The binder covers a helical surface of the flagellar protein FliJ from Clostridiaceae, where tyrosines, valines and a methionine lie between charged side chains.

Target sequence: MNKFHFKYQSLLGVKEKHEERIQGKLSTALKRLEDEKQRLMEYEKTKEVYQYMIHAKIQEGTALTAIRVCDMYIRSLDKKIFHQMQTVEKCNRDVNQLRADLLKASQERKTFEKLKEKELDIFSYKEKREEEKFVDQLVTFKNYKSN

Starting binder, 94 residues: SNRPHQLVIAGIPVIAVAADAAGEEEIAREFNAFGVKLLAKVKRGEPLTPRQRRAGREFNRMVREFLRRGGEFSSLSEAEYRRMVALLEEVVRD

Backbone model:
């Protein structure tokens, strides 16, 4: 019995490891993207609290100092929101690039896997034919000898 | 109509802003998180229970005293901080 040997097995292994590395990087980038989006949402919700406080408090007028502090903080939050939006966009671009990289790596691996499958089919067919030839030879020899 | 939650919402930023100014970002985020939860209750039209209203009034009293002392985060003792957190936990409890 002959053993199947795939000519490009080492290269397929390299492509598999490359794909796995990209998958790991993408997983990390997706986690970071989600974390940064949550941080942006926190800033936006906090701004709503301060806006509500100013709206609800203005009715009394006795806390003008607190209103000014909250207005200053809202301006600080707007700056944080602007910068956080830029951070989220950068993270999203990183994710999109890694998704494109993963698609390319997966296609390259699959190309070699399809080639391996075809060569295994050819090998299996050749092994079946060799076995059939041997059986035919045994039957012919046995028939000749019995005569 | 009585809206004690509006007064608590006004007090939360006072503490959070003071904490942030003192470099205590984690504490500021903690208080802001209470504000977000309370605003969500307000938006749902959810009334406060008598127990929650009492906790809110005590929190507001502590904030007024904090402001009377100058509103510096360093003037807030650990015991006062823990009590404020406990009161806010009661106010936002579902």
């Amino acid at each position: 019995m002959n053993k199947f040997h795939f000519k490009y097995q080492s290269l397929l292994g390299v492509k598999e490891k490359h794909e796995e590395r990209i998958q790991g990087k993408l997983s990390t980038a997706l986690k970071r993207l989600e974390d940064e989006k949550q941080r942006l949402m926190e800033y936006e919700k906090t701004k709503e609290v301060y806006q509500y406080m100013i709206h609800a408090k203005i009715q009394e007028g006795t806390a003008l100092t607190a209103i000014r502090v909250c207005d200053m903080y809202i301006r600080s939050l707007d700056k944080k929101i602007f910068h956080q939006m830029q951070t989220v966009e950068k993270c999203n671009r990183d994710v999109n690039q890694l998704r494109a990289d993963l698609l390319k790596a997966s296609q390259e691996r699959k190309t070699f896997e399809k080639l391996k499958e075809k060569e295994l089919d050819i090998f299996s067919y050749k092994e079946k034919r060799e076995e059939e030839k041997f059986v035919d030879q045994l039957v012919t020899f046995k028939n000749y000898k019995s005569n | 109509s009585n809206r004690p939650h509006q007064l608590v919402i006004a007090g939360i930023p006072v503490i959070a802003v003071a904490a942030d100014a003192a470099g205590e970002e984690e504490i500021a985020r903690e208080f802001n998180a209470f504000g977000v939860k309370l605003l969500a209750k307000v938006k749902r039209g959810e009334p406060l229970t008598p127990r929650q209203r009492r906790a809110g009034r005590e929190f507001n009293r502590m904030v007024r005293e904090f402001l009377r002392r100058g509103g510096e985060f360093s003037s807030l003792s650990e015991a006062e901080y823990r009590r404020m957190v406990a009161l806010l936990e009661e106010v936002v409890r579902d």

All structures and effects on binding here are computed, not measured. Every mutation is made in the binder, on the best design so far.

Trial 1. What does Q6D/V36S do to complex formation?

Prediction: Complex formation is disfavoured, and both mutations are dropped. In binder helix 1, Gln6 rests against target Tyr52 and Ala56, whereas Asp6 only grazes Met53. In helix 2, Ser36 keeps valine's contact with target Lys45 but loses Val49. Binder Val14 gains target Ala66, but lost packing at either mutated site may outweigh that.

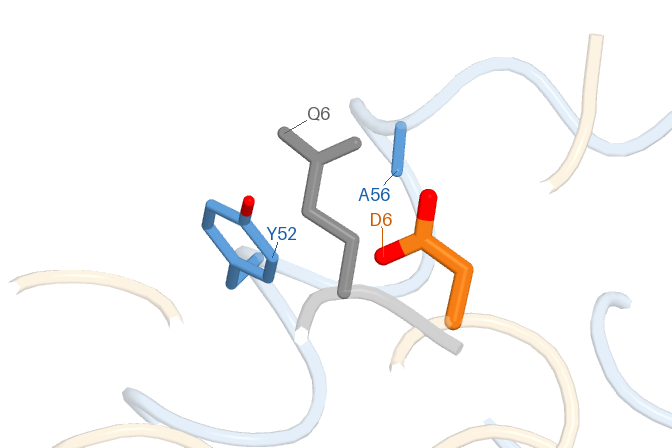
Q6D near target Tyr52 and Ala56, with the old side chain gray, the new one orange and target residues blue. These views use one predicted model apiece and draw its polar contacts as dashes; the text goes by what most predictions agree on, which may be fewer bonds.

Trial 2. Does G35A outperform the best design so far?

Prediction: It does, and G35A is carried forward. Gly35 in helix 2 hardly reaches target Val49, while alanine packs against target Tyr50. The added methyl probably fills a small gap and may also steady the helix.

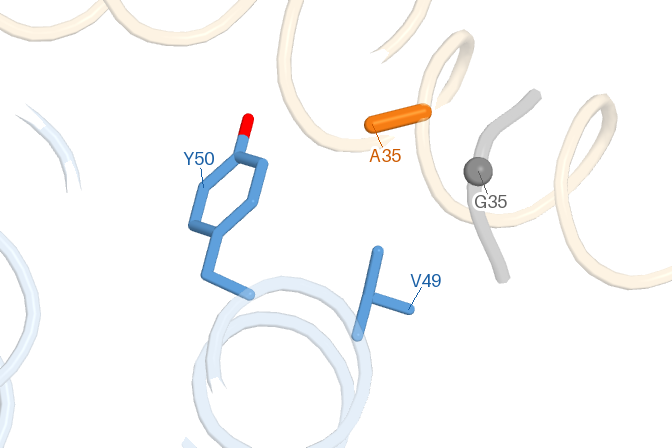
G35A beside target Val49 and Tyr50.

Trial 3. Is the N32W version a better binder?

Prediction: No, it is far poorer and is discarded. Asn32 in helix 2 touches target Thr46 and hydrogen-bonds to Tyr50 and Tyr73. With tryptophan, the binder cannot be placed reliably. The large ring probably neither fits this polar site nor replaces both bonds.

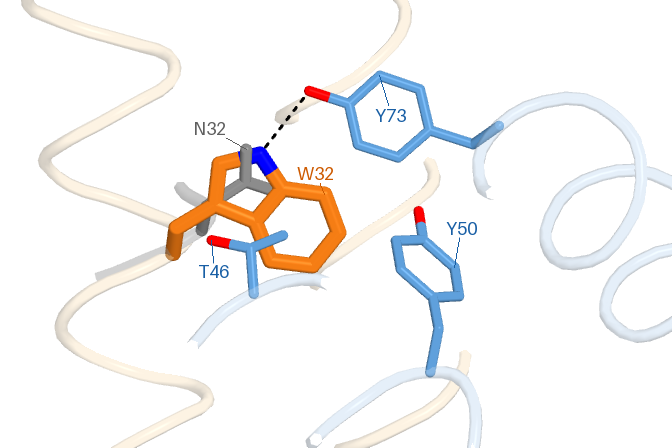
N32W among target Thr46, Tyr50 and Tyr73.

Trial 4. Does A16E tend to improve or spoil binding?

Prediction: It spoils binding badly, so alanine stays. Ala16 in helix 1 lies against target Tyr73, and the glutamate variant has no dependable bound arrangement. A longer, charged side chain is presumably hard to accommodate against that ring.

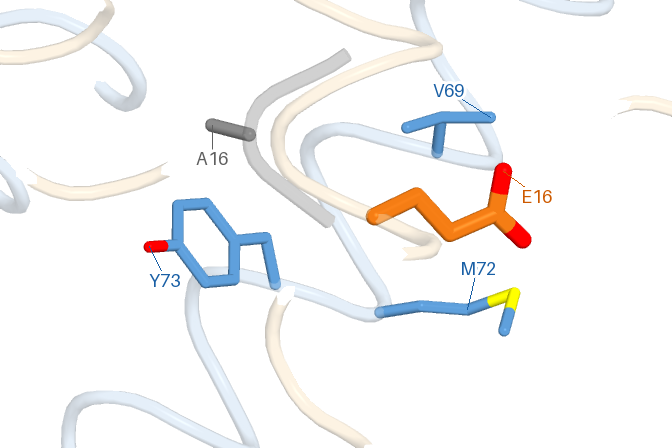
A16E overlaid on the earlier design's pose, near target Val69, Met72 and Tyr73.

Trial 5. Would L39Y raise or lower binding?

Prediction: Raise it, most likely, and L39Y is kept. Leu39 in helix 2 contacts target Val49 and Tyr52. Tyrosine holds both and reaches Glu48, suggesting that its broad ring covers this patch better. Elsewhere, binder Gln6 gains a hydrogen bond to target Tyr52, while binder Ala10 and Lys43 lose packing.

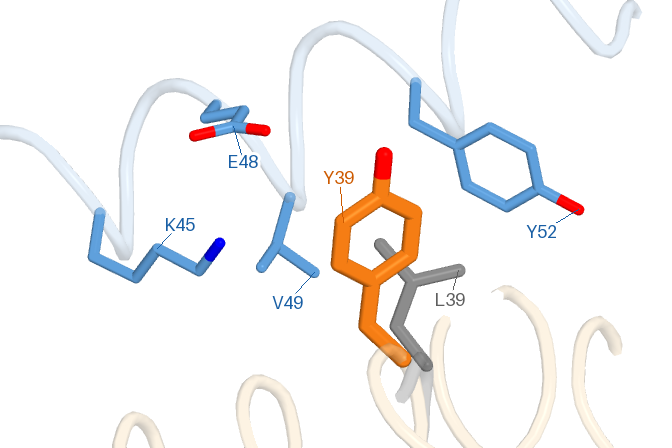
L39Y with target Lys45, Glu48, Val49 and Tyr52.

Trial 6. Does L67H undermine what the best design so far does well?

Prediction: No, it keeps pace, though it is not adopted. Leu67 in helix 3 leans on target Thr65, which histidine only brushes. That contact seems to contribute little.

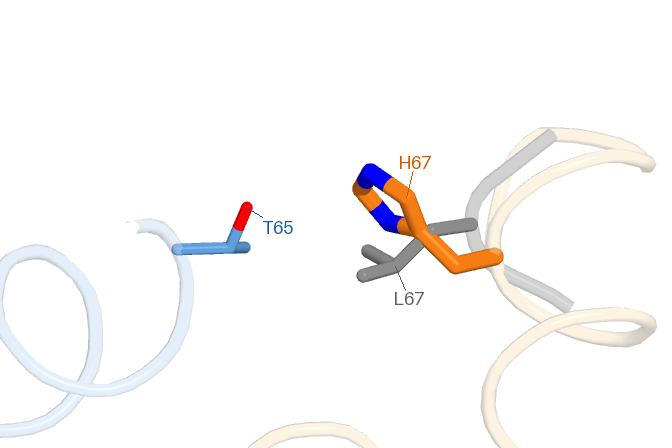
L67H beside target Thr65.

Trial 7. How does R29K affect complex formation?

Prediction: Complex formation is essentially unaffected, and arginine stays. Arg29 in helix 2 forms a salt bridge with target Glu42 but sits near the like charge of target Arg39. Lysine keeps the bridge without that close approach. Binder Glu25, however, loses its hydrogen bond to target Tyr43, so gains and losses may cancel.

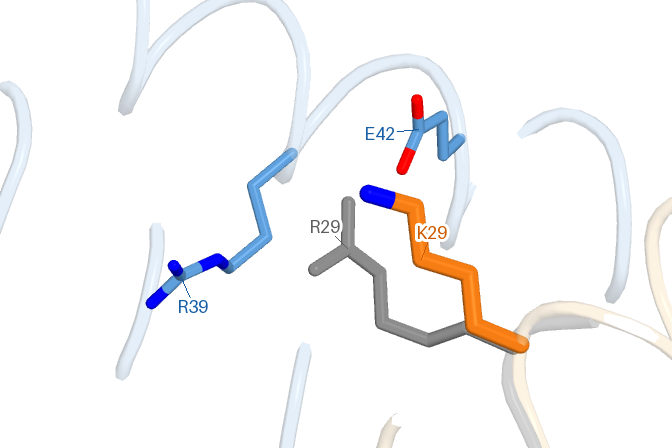
R29K near target Arg39 and Glu42.

Trial 8. Is it fair to say that E26D/N32R outperforms the best design so far?

Prediction: No, it underperforms and is set aside. In helix 2, shortening Glu26 removes a faint contact with target Arg39. Arg32 lies against target Tyr43, Thr46 and Tyr73 but lacks asparagine's two hydrogen bonds, and the binder shifts. Losing those bonds is a plausible cause, although neither mutation is tested alone.

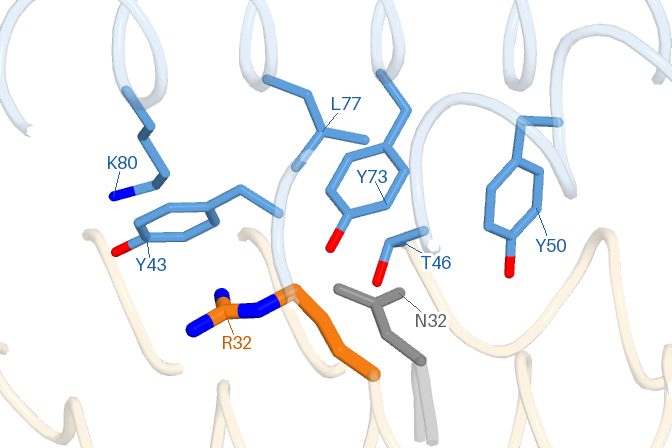
N32R among target Tyr43, Thr46, Tyr50 and Tyr73.

Trial 9. Does I12Y/L67T make a better binder?

Prediction: No, a poorer one, and neither mutation is kept. Position 12 in helix 1 only skims target Tyr50 with either side chain, and Thr67 lets go of target Thr65. The binder moves, losing the hydrogen bond from its Gln6 to target Tyr52 and the packing of its Ala16 on target Tyr73. The local contacts do not explain this movement.

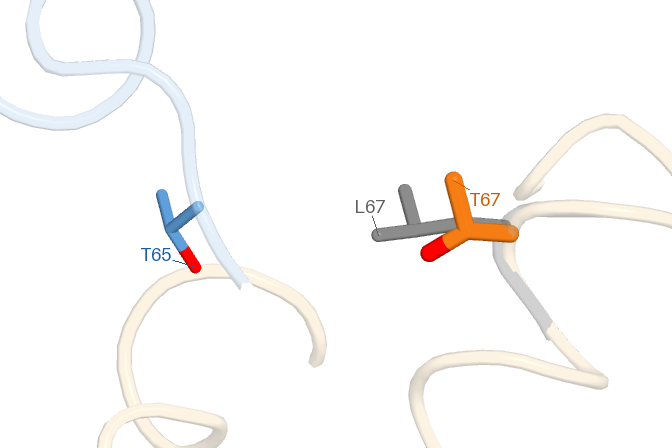
L67T beside target Thr65.

Trial 10. Is A35S/V36Y likely to improve or spoil binding?

Prediction: It spoils binding severely and is dropped. Ser35 stays against target Tyr50 and adds a hydrogen bond to it, while Tyr36 retains target Lys45 but loses Val49. Binder Gln6 and Glu25 also lose hydrogen bonds. Tyrosine may be too bulky here, or burying serine's hydroxyl may cost more than its bond repays.

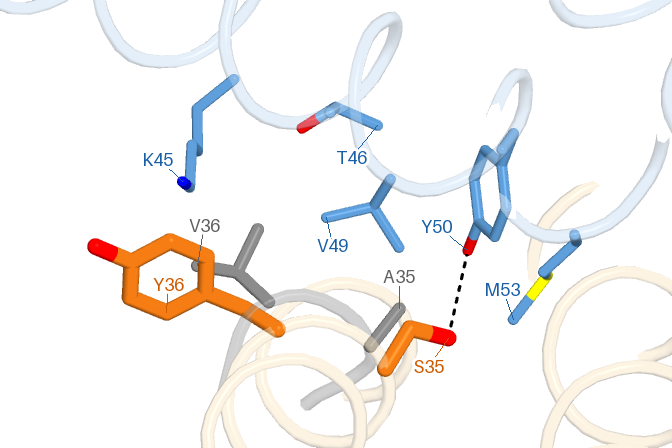
A35S/V36Y with target Lys45, Val49 and Tyr50.

Trial 11. Should L7H be expected to raise or lower binding?

Prediction: Neither, most likely, so leucine remains. Leu7 in helix 1 touches target Glu60, whereas histidine finds no lasting partner. A hydrophobic contact with this charged residue appears dispensable.

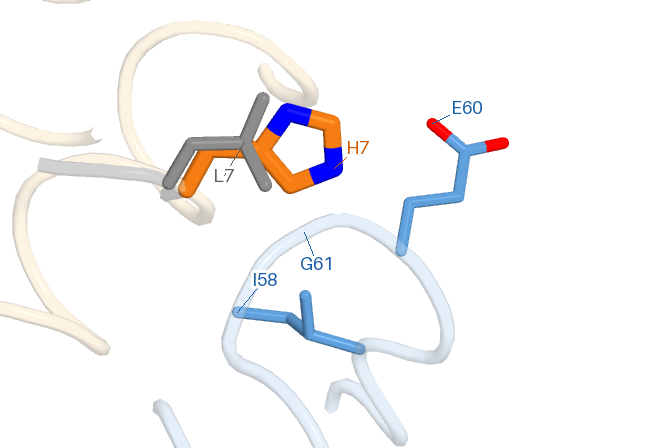
L7H near target Ile58, Glu60 and Gly61.

Trial 12. Does P13L/L67Q undermine the best design so far?

Prediction: No, it builds on it, and both mutations are carried forward. Pro13 in helix 1 contacts target Tyr50 and Cys70, and leucine extends this to Val69 and Tyr73. Binder Ile9 also gains target Val49 and Tyr50, while Gln67 leaves target Thr65. Leucine plausibly fills the hydrophobic patch and regularises the helix by restoring a backbone NH, but its share of the gain is not isolated.

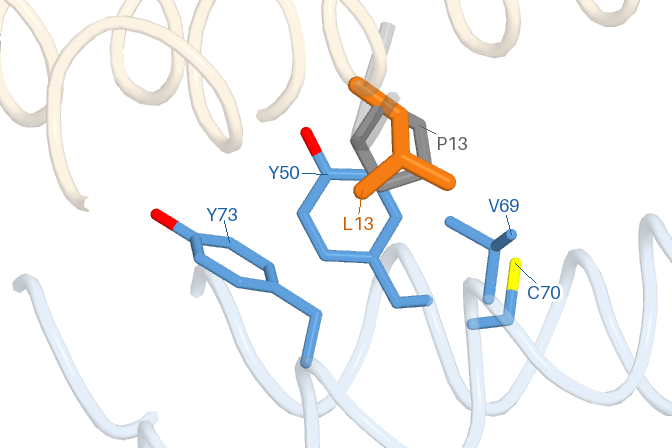
P13L among target Tyr50, Val69, Cys70 and Tyr73.

Trial 13. What happens to complex formation with N2M/Q6I?

Prediction: It stays about the same, and the pair is not adopted. Early in helix 1, Met2 loses asparagine's marginal contact with target Tyr52. Ile6 gives up glutamine's hydrogen bond to that tyrosine and only grazes it and target Met53. The bond therefore seems inessential in this design.

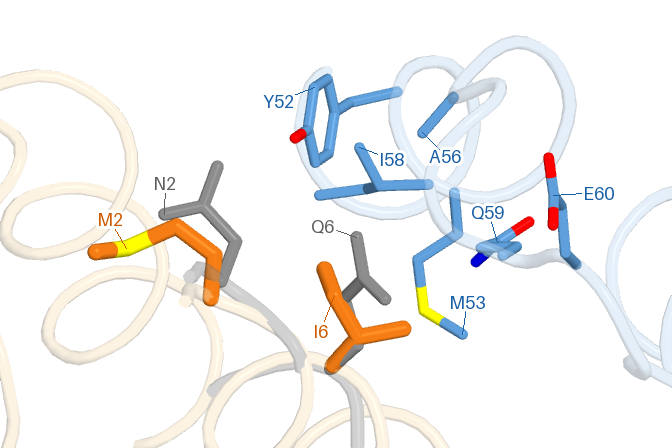
N2M/Q6I near target Tyr52, Met53 and Ala56.

Trial 14. Does the N32D variant outperform the best design so far?

Prediction: No, it is on par, and asparagine stays. Aspartate preserves the contact with target Thr46 and the hydrogen bonds to Tyr50 and Tyr73. Similar in size and able to accept bonds from both hydroxyls, it probably supplies what tryptophan and arginine do not.

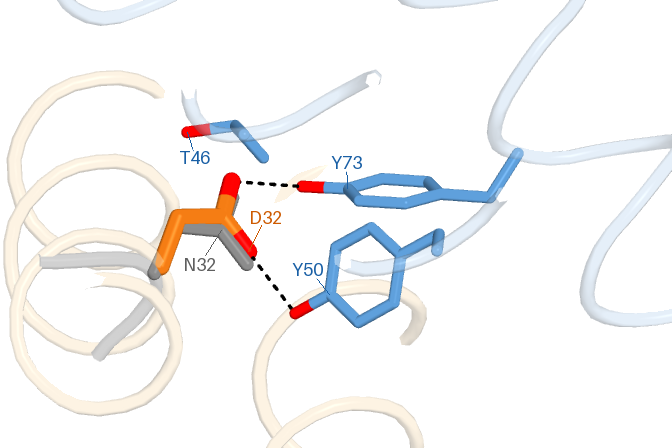
N32D with target Thr46, Tyr50 and Tyr73.

Trial 15. Is I9Y/A35D a better binder than the best design so far?

Prediction: No, it is much poorer and is rejected. Ile9 in helix 1 nestles against target Val49, Tyr50 and Met53, and Ala35 now lightly touches the first two. The variant yields no trustworthy placement. Extra bulk at 9, a buried charge at 35, or both could disrupt this largely nonpolar patch.

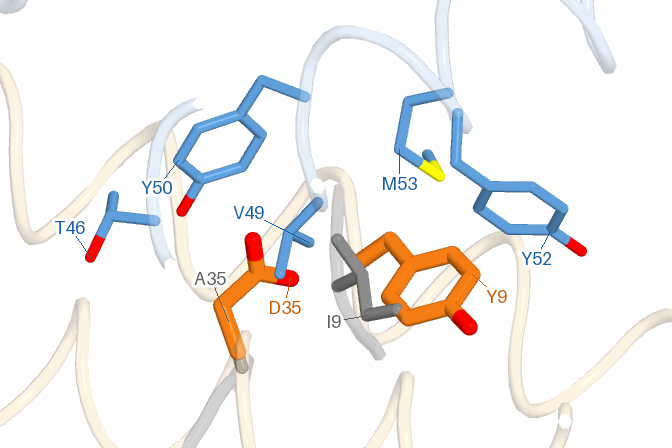
I9Y/A35D overlaid on the earlier design's pose, near target Val49, Tyr50 and Met53.

The best design overall carries P13L/G35A/L39Y/L67Q. It has a confidently modelled interface and is predicted to bind far better than the start.

Final sequence: SNRPHQLVIAGILVIAVAADAAGEEEIAREFNAFAVKLYAKVKRGEPLTPRQRRAGREFNRMVREFQRRGGEFSSLSEAEYRRMVALLEEVVRD

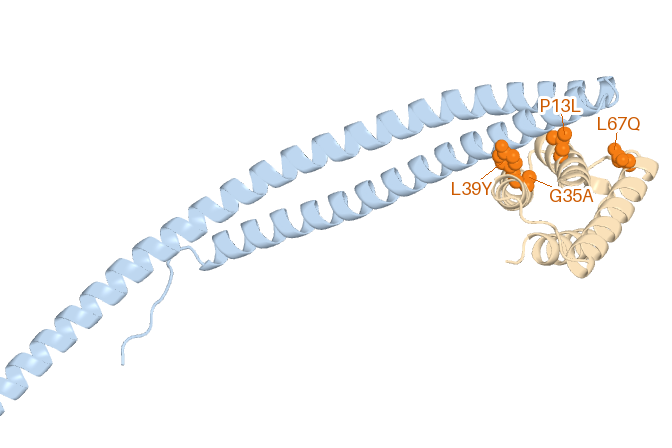
The final complex, with the target pale blue, the binder pale orange and the side chains of P13L/G35A/L39Y/L67Q as orange spheres.

Against this target, the predictions favour hydrophobic packing from binder helix 1: Ile9 and Leu13 over the target surface around Tyr50, with Ala16 and Val17 against target Tyr73. In helix 2, they favour a short hydrogen-bond acceptor at 32, asparagine or aspartate, linking those two tyrosines. Alanine suits 35, valine at 36 covers target Val49, and tyrosine at 39 meets target Val49 and Tyr52. Salt bridges flank this core, with either arginine or lysine at 29 pairing with target Glu42.

The predictions argue against tryptophan at binder position 32 and glutamate at 16. Less certainly, because the mutations come in pairs, they also discourage arginine at 32, polar side chains at 35, tyrosine at 9, and replacements at 36 that lose target Val49.